Scientist: How does a binder grip a largely helical surface that mixes positive charges, polar groups and aromatic rings? The target is a tail assembly chaperone from Boydwoodruffvirinae, and the binder is a 90-residue minibinder.

Target: MNQRQQAHALINLYKKLFKGRYGIDSNVNSYSAQWGFMTALNDLNYAVLRKVLEYYFTCEANGHGIDNFFHKYMELNKMRLDLEKDAEKRRAIMRETAERVRRMEERANNSGEAN

Starting binder: SKKEIKRLARKAMRKNLKKVKKRGVDRDELFAVPAETDDGPIWIFVEIYRDEDGDDDDYIVSVEVYSEDEDGDIDVDLIEILSASEVEAQ

Backbone model:
């Protein structure tokens, strides 16, 4: 897809996420939203902008307006990446904990006497 | 009128979406549809394609409507961007 087509896909994603959050149709001006997303695509690629837009709708924002997104997508991306780093750290700790438990169970079974 | 332009644009989107779905085309499709309104002639451009990188199988449907004013300048009367599901729901 070219940049204009990517902007169109992002408009449709916004409308889908808005409908999912609020149960009503969003009031999006397609002309201004096209230019807003084309501008955002100069800063972040399409795949990243999809993730940032999805993240936006997990945040507690008043009305999840599209103009607010166009002002904040860089900060939202930073917040998203910071949360992903924290989630990765937590998963690494959980994997290490599970491996330690497995090793402890193996030692207990190997030194067990009767059964 | 704006209401008439919107009606004609949505009709053009539905008609051409049916063509694309019937043919099963994998490429971008652009349709140019001339029409008449109470305020004069218009051109309706419908573009239909898939998001190759998205999670959604749905088509993206865009419509742009143009007219020519008395000075020969081109006016943009409508831009709408919908999913195929939204077009079919209307």
């Amino acid at each position: 897809m070219n940049q204009r087509q990517q902007a169109h896909a992002l408009i449709n994603l916004y409308k889908k996420l808005f409908k999912g959050r609020y149960g009503i149709d969003s009031n999006v001006n397609s002309y201004s939203a096209q230019w807003g997303f084309m501008t955002a695509l100069n800063d972040l690629n399409y795949a990243v902008l999809r993730k940032v837009l999805e993240y936006y709708f997990t945040c507690e924002a008043n009305g999840h307006g599209i103009d607010n997104f166009f002002h904040k997508y860089m900060e939202l991306n930073k917040m998203r990446l910071d949360l992903e780093k924290d989630a990765e750290k937590r998963r690494a700790i959980m994997r290490e904990t599970a491996e330690r438990v497995r090793r402890m169970e193996e030692r207990a079974n190997n030194s067990g006497e009767a059964n | 009128s704006k209401k008439e332009i919107k009606r004609l644009a949505r009709k053009a989107m539905r008609k051409n979406l049916k063509k694309v779905k019937k043919r099963g085309v994998d490429r971008d499709e652009l349709f140019a549809v001339p029409a008449e309104t109470d305020d004069g002639p218009i051109w309706i451009f419908v573009e239909i394609y898939r998001d190759e990188d998205g999670d959604d199988d749905d088509y993206i449907v865009s419509v742009e409507v143009y007219s020519e004013d008395e000075d020969g300048d081109i006016d943009v009367d409508l831009i709408e961007i919908l999913s195929a599901s939204e077009v079919e729901a209307q």

Colleague: All structures and binding effects here are inferred by computation rather than observed. Each variant is compared with the baseline, the best binder so far.

Scientist: Does p.Tyr49His + p.Glu80Gln reduce predicted affinity?

Colleague: Yes, predicted affinity falls. These positions lie on binder strands 2 and 4, but neither design has a reliable pose, so contacts cannot explain why.

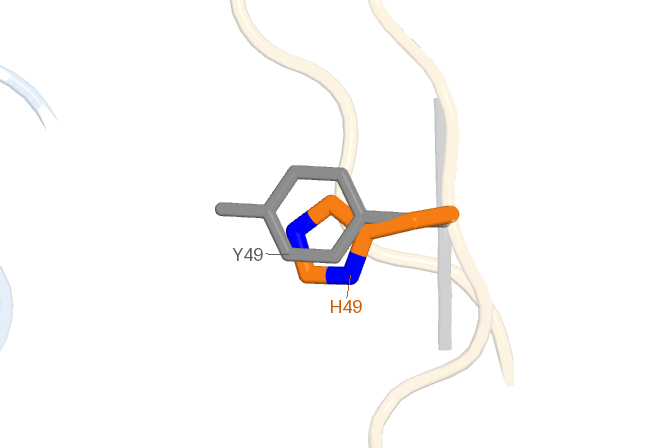
p.Tyr49His, old side chain gray and new orange, with no target residue (blue elsewhere) close enough to draw. Dashes in these pictures mark polar contacts in a single prediction; some don't hold up in repeat predictions, and the text doesn't count them.

Scientist: Is weaker binding expected from p.Tyr49Leu + p.Glu80Phe?

Colleague: Yes, weaker binding is predicted. With both strand positions hydrophobic, placement remains uncertain.

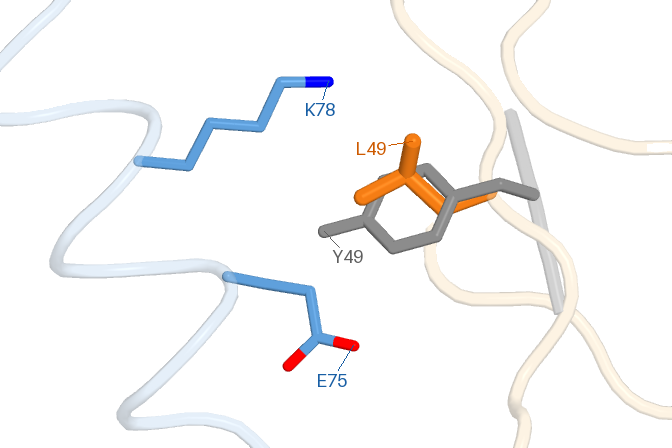
p.Tyr49Leu with target Glu75 and Lys78.

Scientist: Is p.Asp51Thr + p.Ile81Val + p.Leu82Tyr an improvement or a regression?

Colleague: A predicted regression. Altering a loop and strand 4 yields no dependable pose to interpret, and the starting binder remains the baseline.

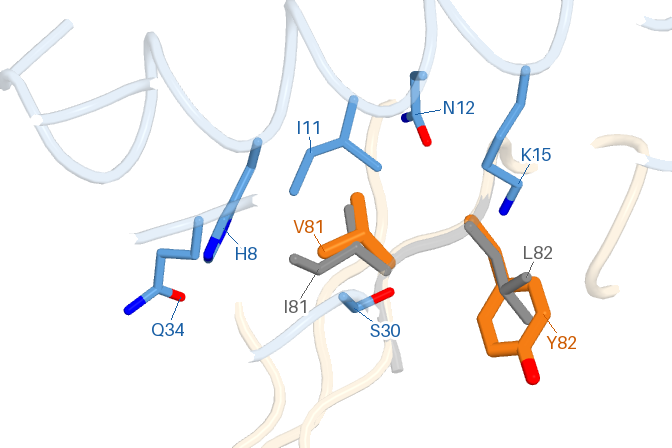
p.Ile81Val + p.Leu82Tyr with target His8, Ile11 and Asn12.

Scientist: What is expected from p.Tyr49Phe + p.Ser62Tyr + p.Ile79Ser?

Colleague: Better predicted binding, so this becomes the baseline. A credible pose appears: Phe49 rests against target Met1, Gln5 and His8, Tyr62 on strand 3 against target His8, and Ser79 on strand 4 against target Tyr31. The two rings may help by covering the histidine, though no change is isolated.

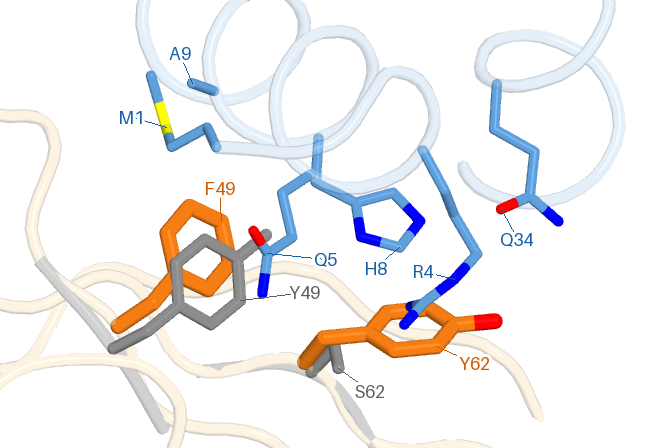
p.Tyr49Phe + p.Ser62Tyr with target Met1, Gln5 and His8.

Scientist: True or false: p.Asp28Leu + p.Phe49Leu is predicted to strengthen binding.

Colleague: False; predicted binding is far weaker, and the pose becomes uncertain. Leucine can supply neither the hydrogen bond from loop residue Asp28 to target Gln5 nor the flat face of Phe49. Either loss could matter.

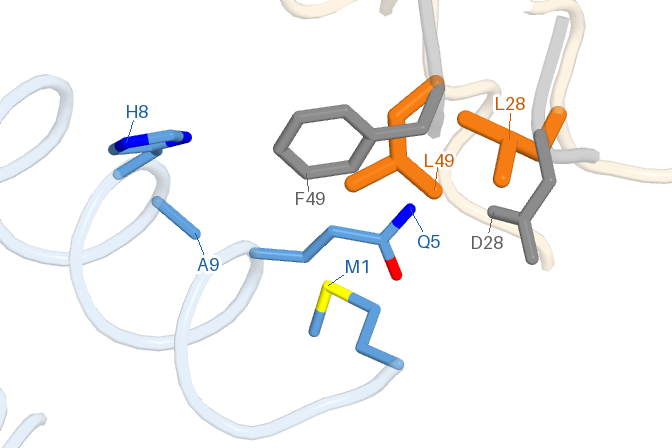
p.Asp28Leu + p.Phe49Leu overlaid on the earlier pose, with target Met1, Gln5 and His8.

Scientist: Is p.Asp53Phe + p.Ile81Val likely to strengthen binding?

Colleague: Yes, the predicted gain is large, and both changes carry forward. Loop residue Asp53 touched only target Tyr46; Phe53 spreads across target Tyr46, Ala47 and Arg50, with a backbone hydrogen bond to that arginine. Val81 keeps its contacts with target His8, Ile11 and Lys15, adds Asn12, and trades packing against Ser30 for a backbone hydrogen bond. Broader ring coverage and a neater strand fit may both contribute.

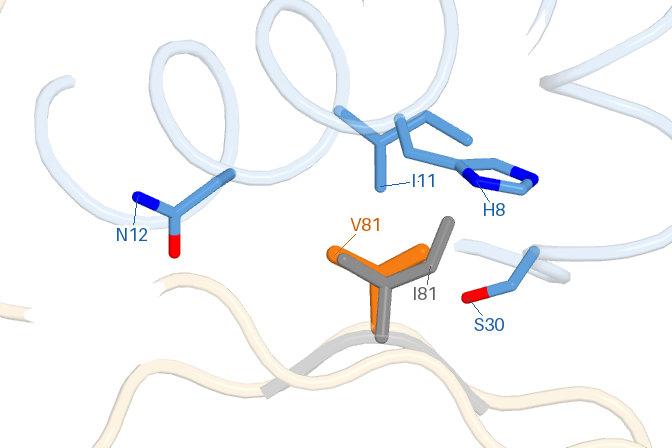
p.Ile81Val with target His8, Ile11, Asn12 and Ser30.

Scientist: Does p.Ile60Phe + p.Ser79Ile reduce modelled affinity?

Colleague: Yes, predicted affinity drops sharply, with no trustworthy pose. Ile60 on strand 3 fitted against target Ala9 and Asn12, and Ser79 against target Tyr31. Larger side chains may crowd either spot.

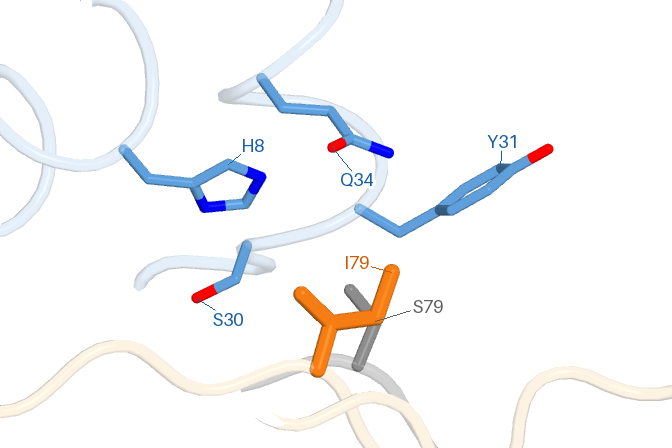
p.Ser79Ile with target Ser30, Tyr31 and Gln34.

Scientist: Is p.Arg23Asn + p.Glu47Asp expected to bind less well than the baseline?

Colleague: No, better binding is predicted, making this the baseline. Position 23 in binder helix 1 has no lasting target contact either way. On strand 2, the shorter Asp47 keeps a hydrogen bond to target Gln5 but gives up the salt bridge to target Arg4, which binder Glu64 takes over. Ser79 gains a hydrogen bond to the target Tyr31 backbone, while Asp28 loses its bond to target Gln5. This rearrangement may explain the gain.

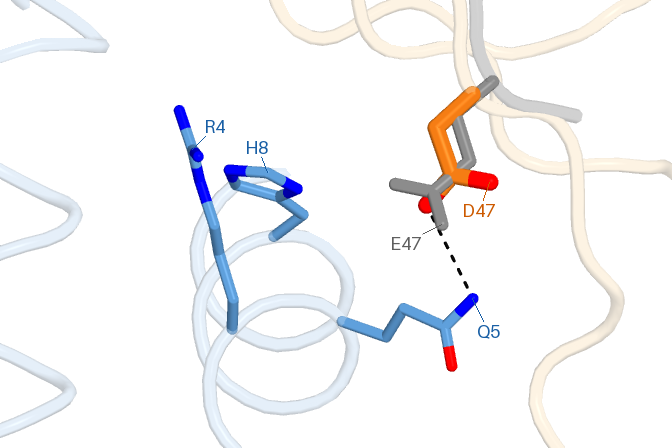
p.Glu47Asp with target Arg4, Gln5 and His8.

Scientist: Is p.Phe49Tyr + p.Asp55Pro an improvement or a regression?

Colleague: A large predicted regression. Tyr49 keeps the packing and adds hydrogen bonds to target His8 and the Gln5 backbone, but Pro55 loses the loop's salt bridge to target Lys16. The new bonds may not repay the lost charge pair, a stiffer loop or burial of a hydroxyl.

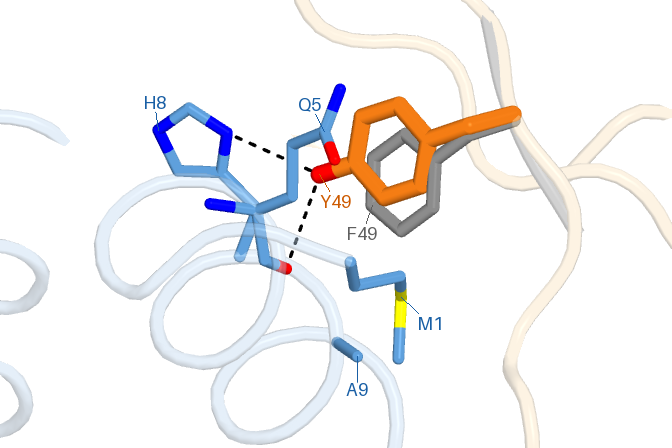
p.Phe49Tyr with target Met1, Gln5 and His8.

Scientist: What is expected from p.Phe53Asp + p.Val81Ser?

Colleague: Much weaker predicted binding. Asp53 retains only target Tyr46. Ser81 hydrogen-bonds to target His8 and Asn12 but leaves Ile11, and binder Phe49 and Ile60 also lose some packing. New contacts, including Tyr62 with target Arg4, apparently cannot replace that nonpolar coverage.

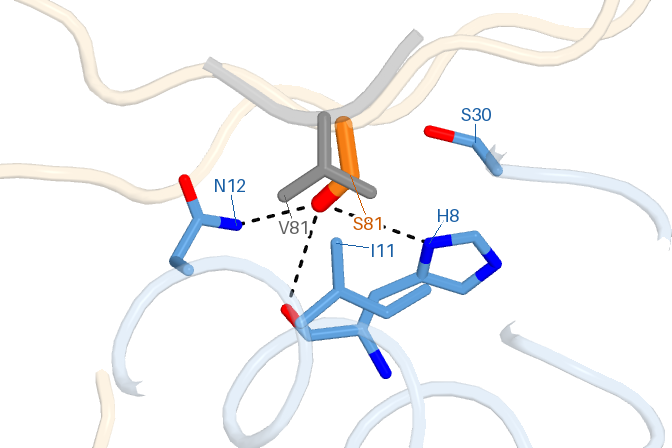
p.Val81Ser with target His8, Ile11 and Asn12.

Scientist: True or false: p.Tyr62Ala + p.Ser79Pro is expected to strengthen binding.

Colleague: False; modelled binding is far weaker. Ala62 still meets target His8, but without a ring. Pro79 touches target Ser30 and Tyr31 yet loses the hydrogen bond, and may distort its strand: Val76 and Val81 slip from target Tyr31 and Asn12, respectively.

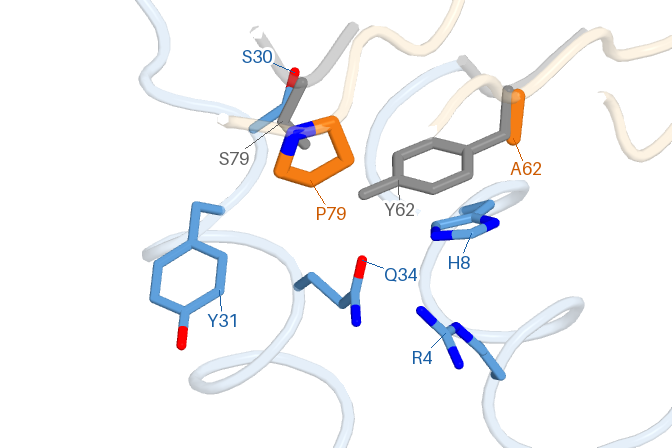
p.Tyr62Ala + p.Ser79Pro with target His8, Ser30 and Tyr31.

Scientist: Is p.Gly54Trp + p.Ile60Trp + p.Tyr62Ser likely to strengthen binding?

Colleague: No, a large loss is predicted, and placement becomes unreliable. Loop residue Gly54 only grazed target Arg50. The tryptophans may be too bulky, while Ser62 removes a ring from beside target His8.

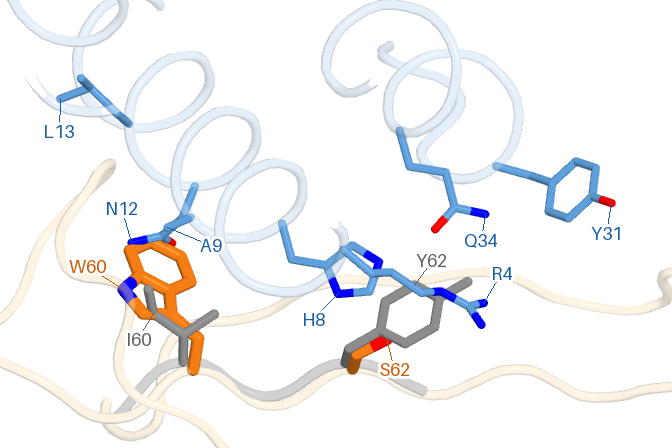
p.Ile60Trp + p.Tyr62Ser overlaid on the earlier pose, with target His8, Ala9 and Asn12.

Scientist: Does p.Phe53Asp + p.Val81Ile reduce computed affinity?

Colleague: Yes, restoring these starting residues greatly lowers predicted affinity. Asp53 merely brushes target Tyr46 and Arg50. Ile81 loses packing with target Asn12 and the backbone bond to Ser30, and binder Ser79 loses its hydrogen bond. This supports the Phe53 and Val81 pair without separating their contributions.

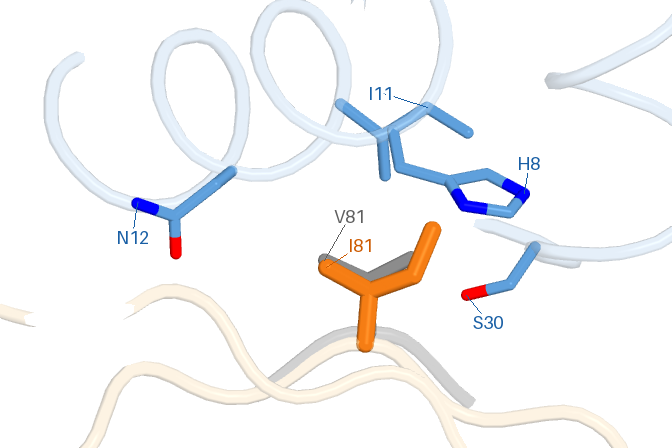
p.Val81Ile with target His8, Ile11, Asn12 and Ser30.

Scientist: Is weaker binding expected from p.Asp51Phe + p.Ile60Phe + p.Ser79Ile?

Colleague: Yes, far weaker binding is predicted, without a settled pose. Besides repeating the earlier enlargement at binder positions 60 and 79, this removes the Asp51 carboxylate, which formed a salt bridge with target Arg50 beside target Tyr46.

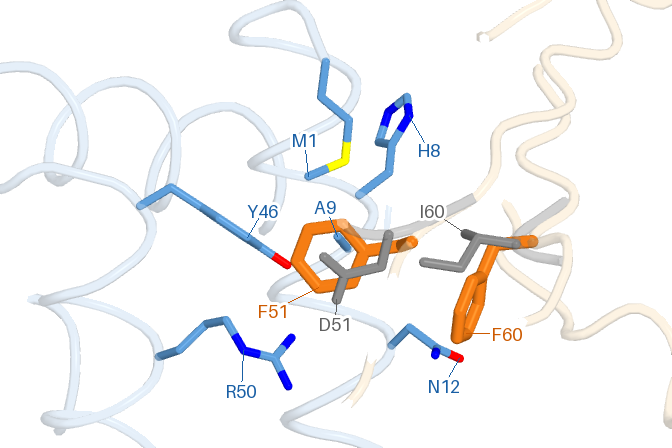
p.Asp51Phe + p.Ile60Phe overlaid on the earlier pose, with target Ala9, Asn12, Tyr46 and Arg50.

Scientist: Is p.Tyr62Glu + p.Ser79Thr an improvement or a regression?

Colleague: A large predicted regression, with uncertain placement. Glu62 replaces the ring against target His8 with a charge. Thr79 keeps a hydroxyl, but its extra methyl may crowd target Tyr31.

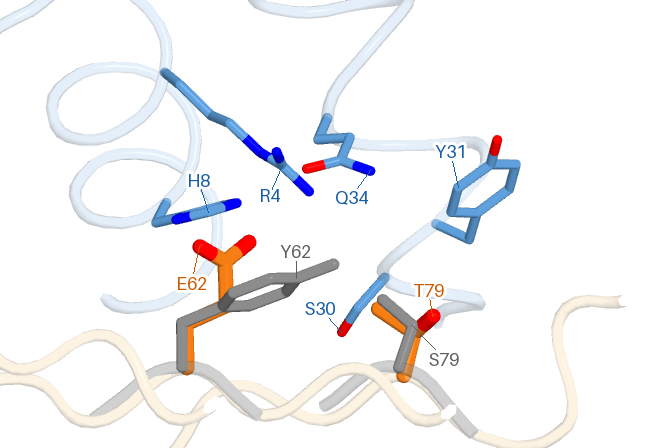
p.Tyr62Glu + p.Ser79Thr overlaid on the earlier pose, with target Arg4, His8 and Tyr31.

Scientist: What is expected from p.Phe53Tyr + p.Val76Leu + p.Glu86Asp?

Colleague: Much poorer predicted binding, although each change is conservative. Tyr53 keeps target Tyr46 but loses Ala47 and Arg50. Leu76 on strand 4 still meets target Tyr31. Asp86 in helix 2 loses the salt bridge to target Lys15, perhaps through shorter reach.

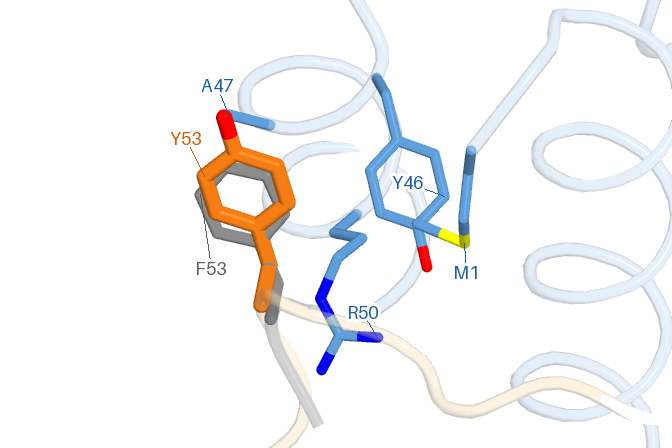
p.Phe53Tyr with target Tyr46, Ala47 and Arg50.

Scientist: True or false: p.Phe49Met + p.Glu64Asp is predicted to strengthen binding.

Colleague: False; computed binding is far weaker, and the pose is unresolved. Flexible methionine may replace the ring poorly, and the shorter acid on strand 3 may not reach target Arg4.

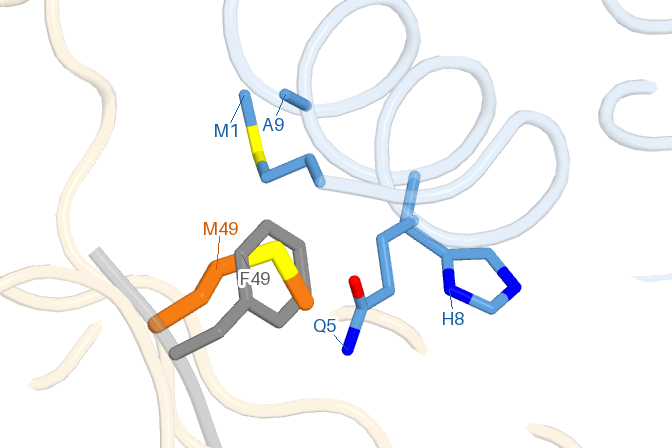
p.Phe49Met with target Met1, Gln5 and His8.

Scientist: Which design is best overall?

Colleague: The one carrying p.Arg23Asn + p.Glu47Asp + p.Tyr49Phe + p.Asp53Phe + p.Ser62Tyr + p.Ile79Ser + p.Ile81Val. It is predicted to bind far better than the start, with a confidently modelled interface.

Final binder: SKKEIKRLARKAMRKNLKKVKKNGVDRDELFAVPAETDDGPIWIFVDIFRDEFGDDDDYIVYVEVYSEDEDGDIDVDLSEVLSASEVEAQ

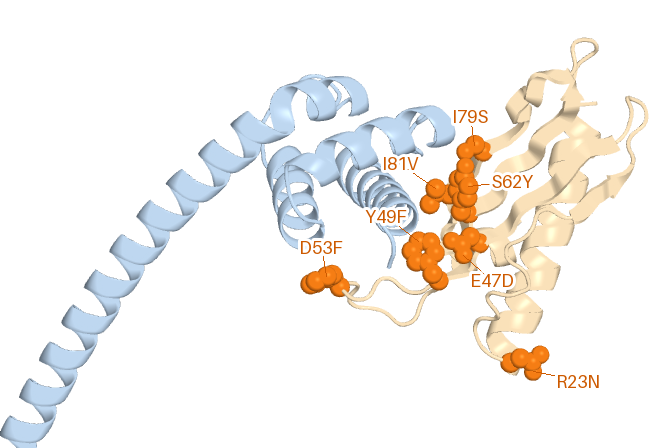
The final complex, target pale blue and binder pale orange, with side chains that differ from the start as orange spheres.

Scientist: What does this target want from a binder?

Colleague: The predictions favor aromatic rings on its helices: Phe49 and Tyr62 around target His8, and Phe53 across target Tyr46, Ala47 and Arg50. They favor modest aliphatic side chains at binder positions 60, 76 and 81, and a small hydrogen-bonding serine at 79. Around these, binder Asp51, Asp55, Glu64 and Glu86 pair with target Arg50, Lys16, Arg4 and Lys15, respectively, while Asp47 hydrogen-bonds to target Gln5.

Because changes come in groups, each position's preference is an inference. Still, the predictions argue against removing those rings, enlarging binder positions 60 and 79, shortening or removing the salt-bridging acids, and giving up packing for extra hydrogen bonds.